# A minibinder against a Streptomyces three-helix bundle

The starting design is a 93-residue minibinder that lays two strands and its second helix against a three-helix bundle dimerization domain-containing protein from Streptomyces.

Target: MATDPREDEAIRGVYEQLKAAYGETHSPGDIQAVVAGACAVFGDGPVRDFIPILVEHRARRILDGASG

Starting binder: SKAIREAITENFKLITAIDAGKEKKIKAKLKEAYNADGKGDLKIRITFPDGTSVTTTVSLKQLKPKHLAEMIKLLKADDPDLDIEGMTMEILN

Predicted complex (target, then binder):
């Protein structure tokens, strides 16, 4: 699957922000798995530029252990 | 230009809160990007009701009512308790 390099950079930024926010309570592997899962949930939509917003919001909800 | 004005207005209709001090800037930046016939990329910040915010870069073509509606639809499907009316959107550049 070809991806937009700009999207890849944005998703890496999401991972770095989540690592900064949750890295003392979650392992890097857990955070990466949550990000990858969120990408799989949202990655087929027509609104590519908004995917980082969707990914980070979902990942934060999962890492916080809450539904919202 | 009518289509452009409608796109600007419809973007505001999808935002549940409008910072009155920045509404004019948002309209002007969208209008300038459309009028420049360029590939205006906008850095946007979406702030959620819990105060967390997410930034990303979007092309002007993606900042349309149908794309914002799709984003909101996906957010509500993933987080049914999300208070859409408590969210804000801000253009940073």
């Amino acid at each position: 699957m070809a991806t937009d390099p700009r999207e890849d950079e944005a998703i890496r930024g999401v991972y770095e922000q989540l690592k900064a926010a949750y890295g003392e309570t979650h392992s890097p592997g857990d955070i990466q798995a949550v990000v990858a899962g969120a990408c799989a949930v949202f990655g087929d939509g027509p609104v590519r530029d908004f995917i980082p917003i969707l990914v980070e919001h979902r990942a934060r909800r999962i890492l916080d252990g809450a539904s919202g | 230009s009518k289509a452009i004005r409608e796109a600007i207005t419809e973007n505001f209709k999808l935002i549940t809160a409008i910072d009155a001090g920045k509404e004019k800037k948002i309209k002007a930046k969208l209008k300038e990007a459309y009028n420049a016939d360029g590939k205006g990329d906008l850095k946007i910040r979406i702030t959620f009701p819990d105060g967390t915010s997410v930034t990303t870069t979007v092309s002007l073509k993606q900042l349309k009512p149908k794309h914002l509606a799709e984003m909101i639809k996906l957010l509500k499907a993933d987080d049914p308790d999300l208070d859409i009316e408590g969210m804000t959107m801000e253009i940073l550049n």

The strands cover target D49, F50, I53, E56 and H57, while the helix runs past target V47, F50 and L54 toward R58 and R61. All structures and binding effects here are computed, not measured. Every substitution is in the binder, and each design is compared with the baseline, the best design so far.

## D41S and F48G

On the first strand, binder D41 forms a salt bridge with target R6, and F48 rests against target H57. What happens with serine and glycine in their places?

The design is far inferior by the score, and no reliable bound structure emerges. Glycine removes an aromatic ring and may loosen the strand, while serine gives up a charge pair. Either could contribute.

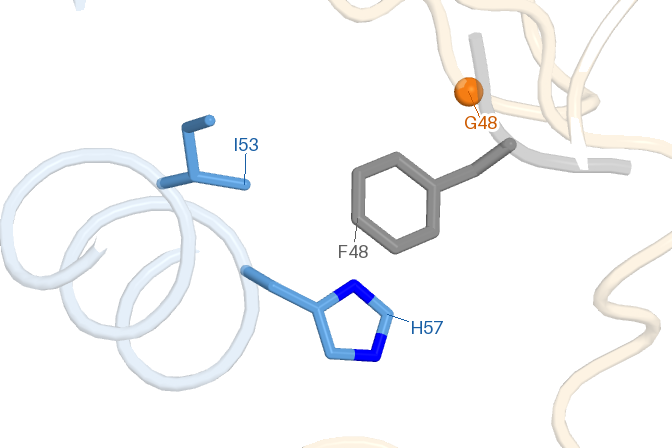
F48G beside target I53 and H57, with the old side chain in gray, the new one in orange and target residues in blue. Each close-up shows one of several predicted models, with close polar atoms joined by dashes; the text follows the consensus of the predictions, so the two can differ.

## T57V, S59A and L68Y

Binder T57 only grazes target R6 and D49, S59 hydrogen-bonds to D49, and L68 lies against target F50. How much do these contacts matter?

The score is essentially unchanged, so the baseline stays. V57 remains peripheral, A59 loses the hydrogen bonds and just brushes R6, and Y68 hardly reaches F50. The original contacts appear dispensable, unless opposing effects cancel.

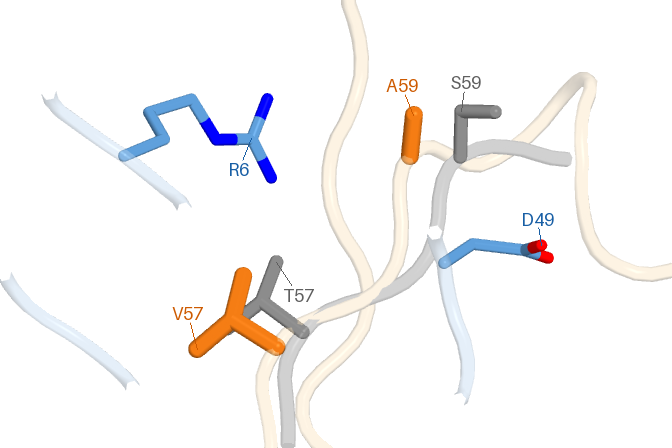
S59A and T57V near target R6 and D49.

## D78G and D79K

Binder D78 ends the second helix, touching target F42 and forming salt bridges with target R58 and R61. D79 also pairs with R61 and hydrogen-bonds to target H57. What follows when they become glycine and lysine?

By the score, the result is far inferior, with no dependable placement on the target. Removing the acids and putting a positive charge near the arginines probably turns attraction into repulsion.

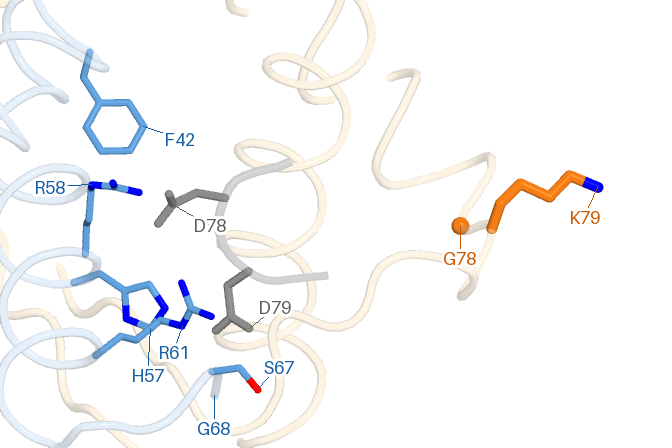
D78G and D79K, overlaid on the earlier pose, with target F42, H57, R58 and R61.

## I26L and G38E

Binder I26 and G38 sit in loops, neither in steady contact with the target. Does changing them register?

The design scores about level with the baseline and is set aside. L26 and E38 make no lasting contact either, which fits the lack of effect.

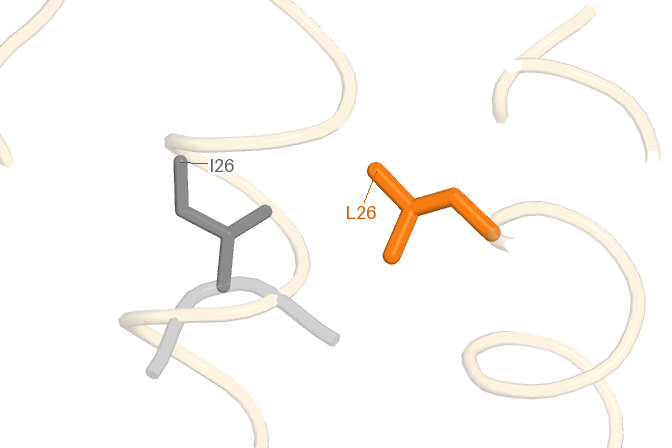
I26L, with the old binder overlaid on the new pose and no target residue near enough to draw.

## I26G, V54I and Q62E

Binder I26 lies away from the interface, V54 on the second strand touches target I53 and E56, and loop residue Q62 leans on target D49. How do glycine, isoleucine and glutamate compare?

This design is superior by the score, and all three substitutions enter the baseline. I54 extends to target H57, and binder I44 picks up target I53. E62 hydrogen-bonds to the backbone of D49, despite their like charges, while G26 stays out of contact. Fuller packing and the backbone bond are plausible reasons, though no substitution is isolated.

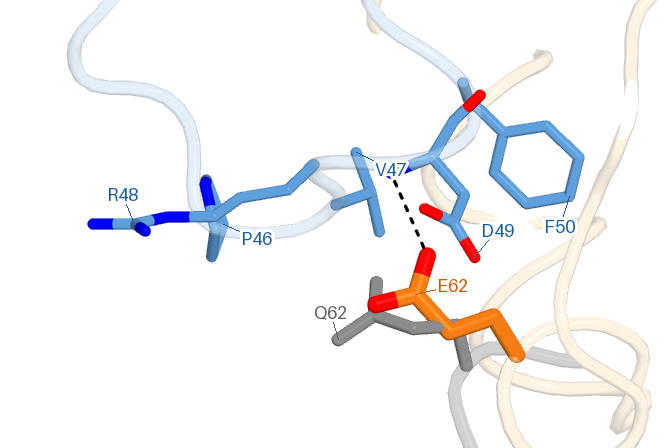
Q62E beside target P46, V47, R48, D49 and F50.

## I44L and L75K

Binder I44 sits against target F50 and I53, and helix residue L75 against target L54 and H57. Can leucine and lysine do the same jobs?

The score makes this design far inferior, and its docking is uncertain. Lysine brings a charge to a largely nonpolar contact, which seems the bigger disturbance, although leucine's different branching may also matter.

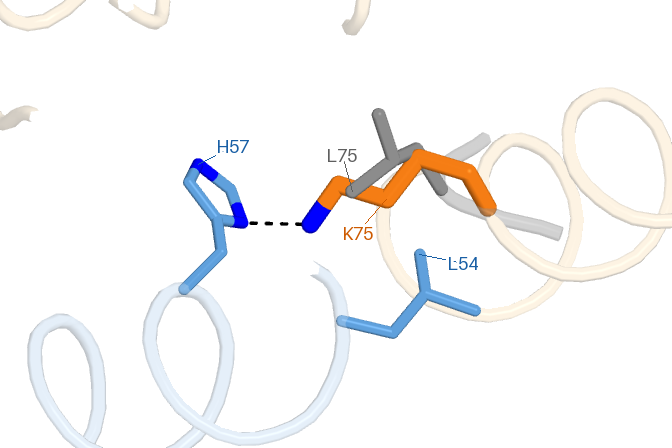
L75K with target L54 and H57.

## I54H and D78V

Binder I54 spans target I53, E56 and H57, while D78 pairs with target R58 and R61. What do histidine and valine offer here?

They give a design that is inferior by the score. H54 gains a hydrogen bond to E56 but leaves H57. V78 still touches target F42 and R58, without the salt bridges. Small packing gains elsewhere apparently cannot cover these losses.

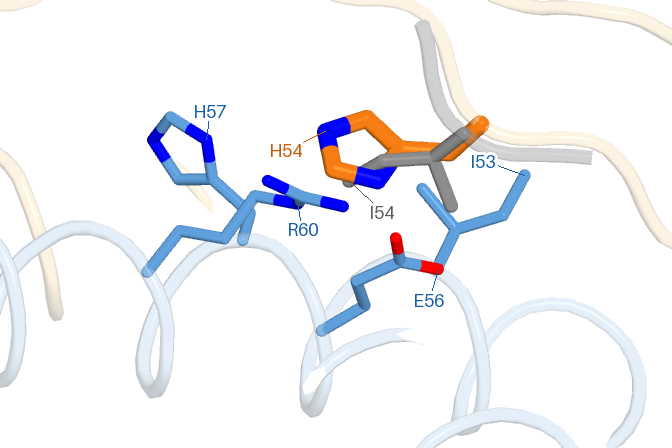
I54H among target I53, E56, H57 and R60.

## S53L and L75D

Binder S53, on the second strand, has no lasting target contact, whereas L75 meets target L54 and H57. How does the design fare with leucine at 53 and aspartate at 75?

It is far inferior by the score and finds no convincing binding position. Both charges tried at 75 have now accompanied this outcome, suggesting that the site needs a nonpolar side chain, though neither was tried alone.

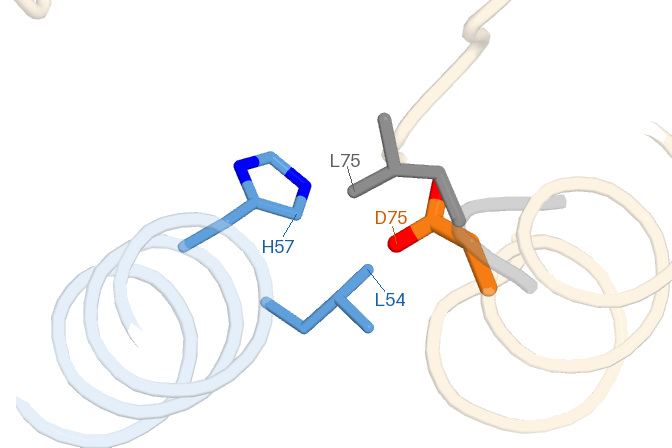
L75D, overlaid on the earlier pose, beside target L54 and H57.

## E62P, L74V and D78I

Binder E62 bonds to the backbone of target D49, L74 touches target L54, and D78 engages target R58 and R61. What if all three positions are nonpolar?

The outcome is far inferior by the score, with no trustworthy complex to inspect. Proline restricts the loop, valine shortens the reach at 74, and isoleucine cannot form salt bridges. Their shares cannot be separated.

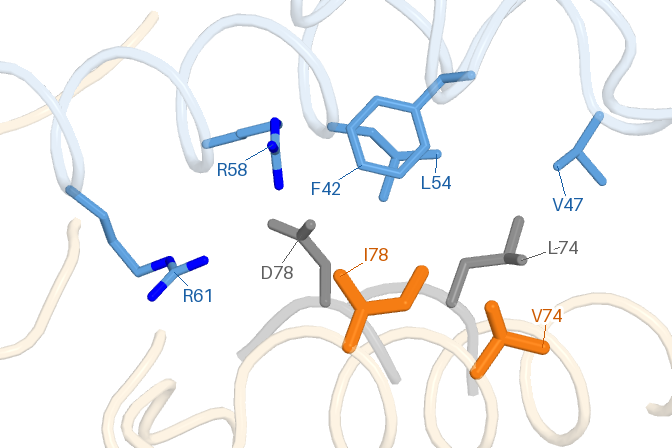
D78I and L74V, overlaid on the earlier pose, with target F42, V47, L54, R58 and R61.

## D41P and I54V

Binder D41 pairs with target R6, and I54 covers target I53, E56 and H57. What comes of proline at 41 and a return to valine at 54?

The score hardly moves, and the baseline is kept. P41 has no steady target contact, V54 lets go of H57, and binder E70 picks up target P46. The R6 salt bridge looks optional, which points to F48G as the likelier problem in the first design. Isoleucine's advantage at 54 also looks small at most.

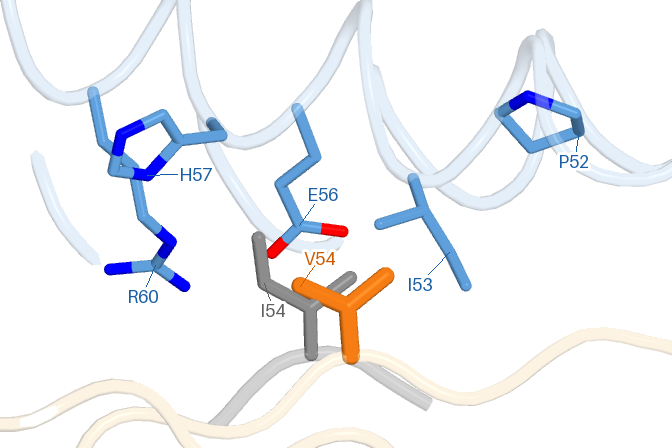
I54V near target P52, I53, E56, H57 and R60.

## I54R and E62D

Binder I54 lies across target I53, E56 and H57, and E62 reaches the backbone of target D49. Do a long base and a shorter acid suit these sites?

By the score, the pair is inferior. R54 hydrogen-bonds to H57 but approaches the positive target R60. D62 loses the backbone bond yet stays near D49's negative charge, and binder S59 loses a hydrogen bond to D49 as T56 gains one. Poorly compensated repulsion at either site could explain the decline.

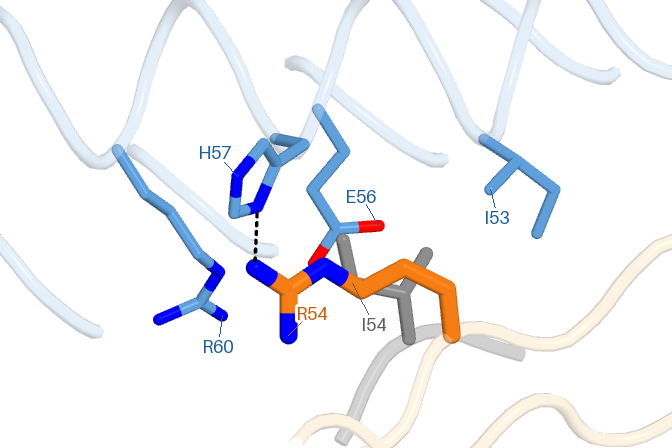
I54R with target I53, E56, H57 and R60.

## T56Y, L74F and D79N

Binder T56 touches target I53, L74 touches target L54, and D79 pairs with target R61. What is the effect of two aromatic rings and a neutral amide?

The design comes out far inferior by the score. Yet Y56 adds target P52, and F74 adds target F42, G45 and P46. N79 hydrogen-bonds to target H57 and R61 but has no salt bridge, binder I44 leaves I53, and E62 loses its backbone bond. The rings may shift the fit, or the missing charge may dominate. Broader contact alone does not secure better predicted binding.

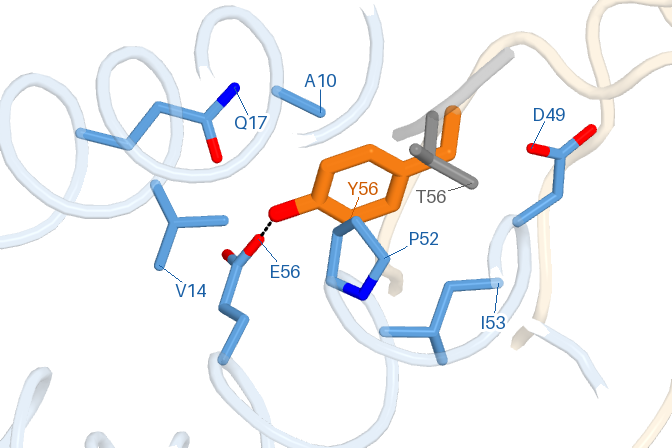
T56Y near target D49, P52, I53 and E56.

## D78Q and L82F

Binder D78 forms salt bridges with target R58 and R61, and loop residue L82 just skims target H57. How do glutamine and phenylalanine perform?

The score ranks this design as inferior. Q78 keeps hydrogen bonds to both arginines, without the charge pairing. F82 settles against H57, while binder I54 loses H57 and I44 loses target I53. Every replacement of D78 has accompanied a decline, so its charge probably matters.

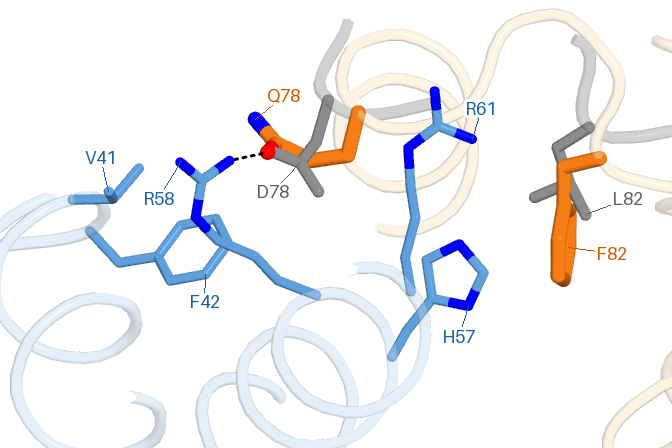
D78Q and L82F with target V41, F42, H57, R58 and R61.

## L68M and L74K

On the second helix, binder L68 meets target F50 and L74 meets target L54. What happens with methionine and lysine?

The two designs are comparable by the score, so the baseline stands. M68 only brushes F50, K74 still lies against L54, and binder M71 regains contact with L54. Position 74 may be more exposed than 75, letting lysine use its hydrocarbon stem while its charge stays in water.

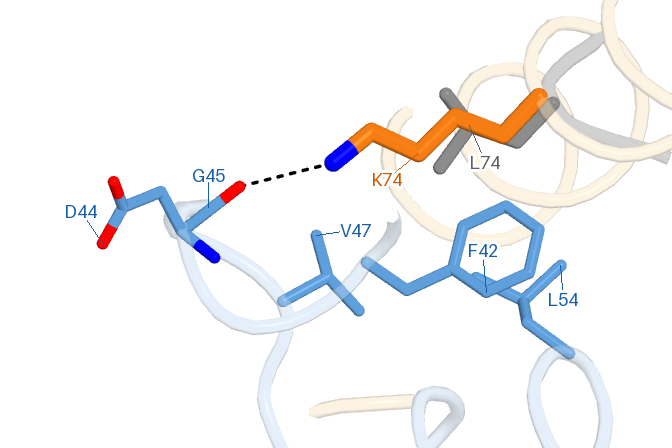
L74K beside target F42, D44, G45, V47 and L54.

## H67Q and L74I

Binder H67 rests on target V47, and L74 on target L54. Do glutamine and isoleucine change the picture?

They yield a design superior by the score, and both are carried forward. Q67 keeps V47, while I74 touches target F42 and P46 as well as L54. Binder E70 also reaches P46. Isoleucine may fit this nonpolar patch without the bulk of phenylalanine, although glutamine could share the credit.

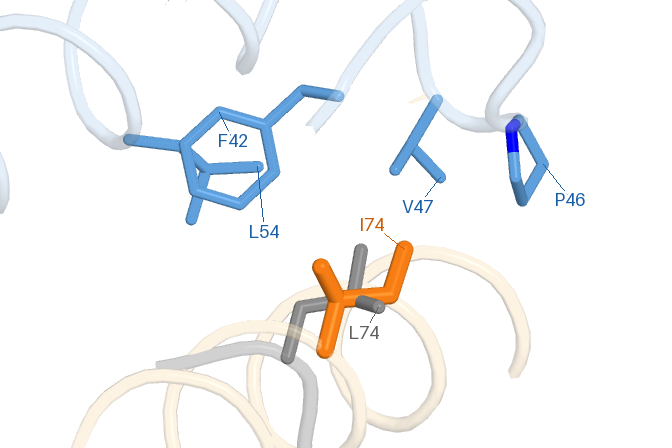
L74I with target F42, P46, V47 and L54.

## I46Y and E62R

Binder I46 contacts target I53. In the current baseline, E62 touches target V47 and bonds to the backbone of target R48 and D49, close to D49's negative charge. What do a larger ring and a reversed charge bring?

This design is far inferior by the score. R62 forms salt bridges with target D4 and D49 but gives up the backbone bonds. Y46 touches target F50 and I53, while binder I44 loses both and V58 loses F50. Tyrosine may crowd its neighbors off the hydrophobic center, a cost the new salt bridges would not repay.

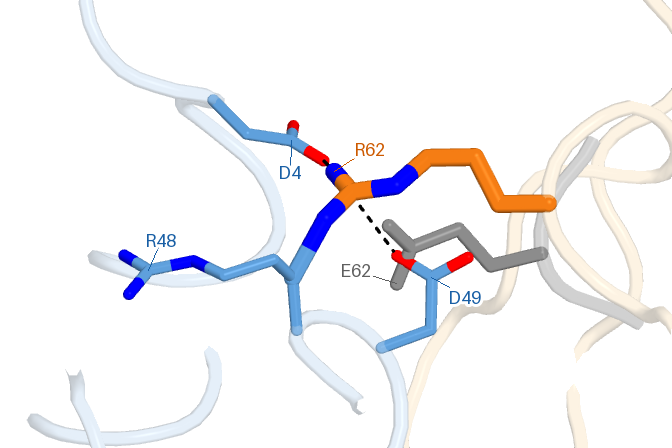
E62R with target D4, R48 and D49, the old binder overlaid on the new pose.

## D19L and E70L

Binder D19, in the first helix, makes no steady target contact, and E70 lies against target P46 and V47. What if both acids become leucine?

By the score this design is superior, and it becomes the baseline with both substitutions. L19 remains off the interface, and L70 has the same partners as before, so the contacts alone do not explain the gain. Leucine may suit proline and valine better than a charged group does, though an indirect effect from 19 is possible.

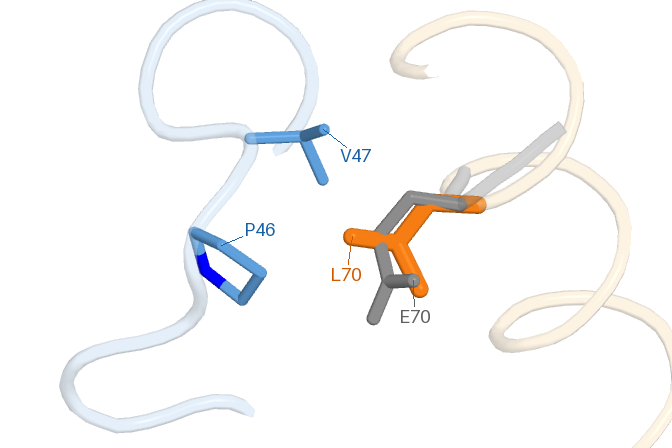
E70L against target P46 and V47.

## D41F, F48M and Q67R

Binder D41 pairs with target R6, F48 lies on target H57, and Q67 touches target V47. How do phenylalanine, methionine and arginine compare?

The result is inferior by the score. Each new residue keeps its partner, though F41 has no salt bridge. Binder E62 and L63 gain target F50, but I44 leaves target I53 and E62 loses its bond to the backbone of target D49. Since the R6 bridge seemed optional, the missing ring at 48 or the new charge at 67 is more suspect.

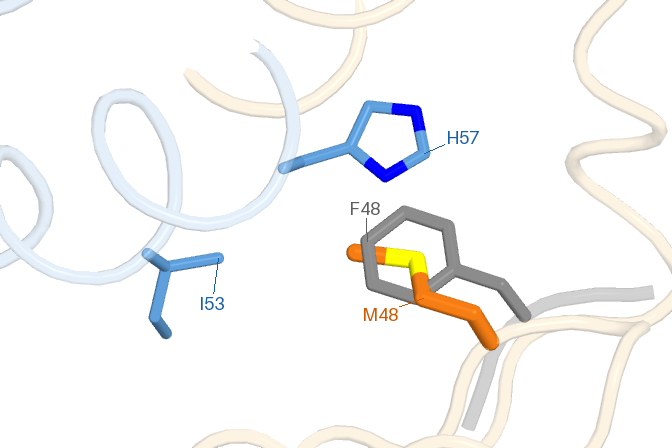
F48M beside target I53 and H57.

## Q67R and M71Q

Binder Q67 touches target V47, and M71, a helical turn along, lies against target F50. What follows from arginine and glutamine here?

The score places this design as far inferior. R67 keeps V47, and Q71 touches F50 and hydrogen-bonds to the backbone of V47. However, binder I46 loses target I53, and L70 loses target P46. A polar amide probably suits the hydrophobic center poorly, though Q67R appears in both of these inferior designs and may contribute.

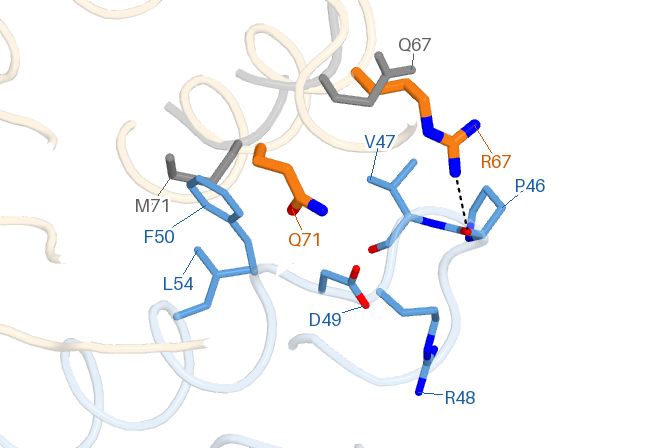
M71Q and Q67R with target P46, V47, R48, D49, F50 and L54.

## The final design and what the predictions favor

The best design carries D19L, I26G, V54I, Q62E, H67Q, E70L and L74I. It is far superior to the start by the score, and its interface is predicted with confidence.

Final binder: SKAIREAITENFKLITAILAGKEKKGKAKLKEAYNADGKGDLKIRITFPDGTSITTTVSLKELKPKQLALMIKILKADDPDLDIEGMTMEILN

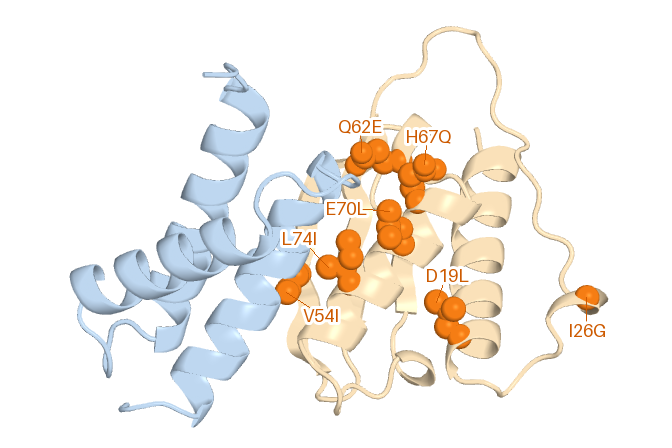
The final complex, with the target in pale blue, the binder in pale orange and side chains that differ from the start as orange spheres.

Because substitutions came in groups, the lessons for single positions are inferences. The predictions favor a close-fitting hydrophobic center over target F50, I53 and L54, supplied by binder I44, I46, M71 and L75. Beside it, they favor aromatic F48 on target H57 and isoleucine or valine at binder 54. Aliphatic L70 and I74 suit the patch formed by target F42, P46 and V47, with neutral Q67 alongside.

At the polar edges, the predictions favor binder D78 and D79 facing target R58 and R61, and a glutamate at binder 62 that can reach the backbone of target R48 and D49. Binder positions 41, 57, 59 and 68 appear more forgiving, and 74 accepts lysine.

They disfavor charges at binder 75, a polar residue at 71, bulky rings at 46, 56 or 74, and loss of the acids at 78 and 79. A new hydrogen bond or salt bridge is not expected to help if it costs the packing in the center.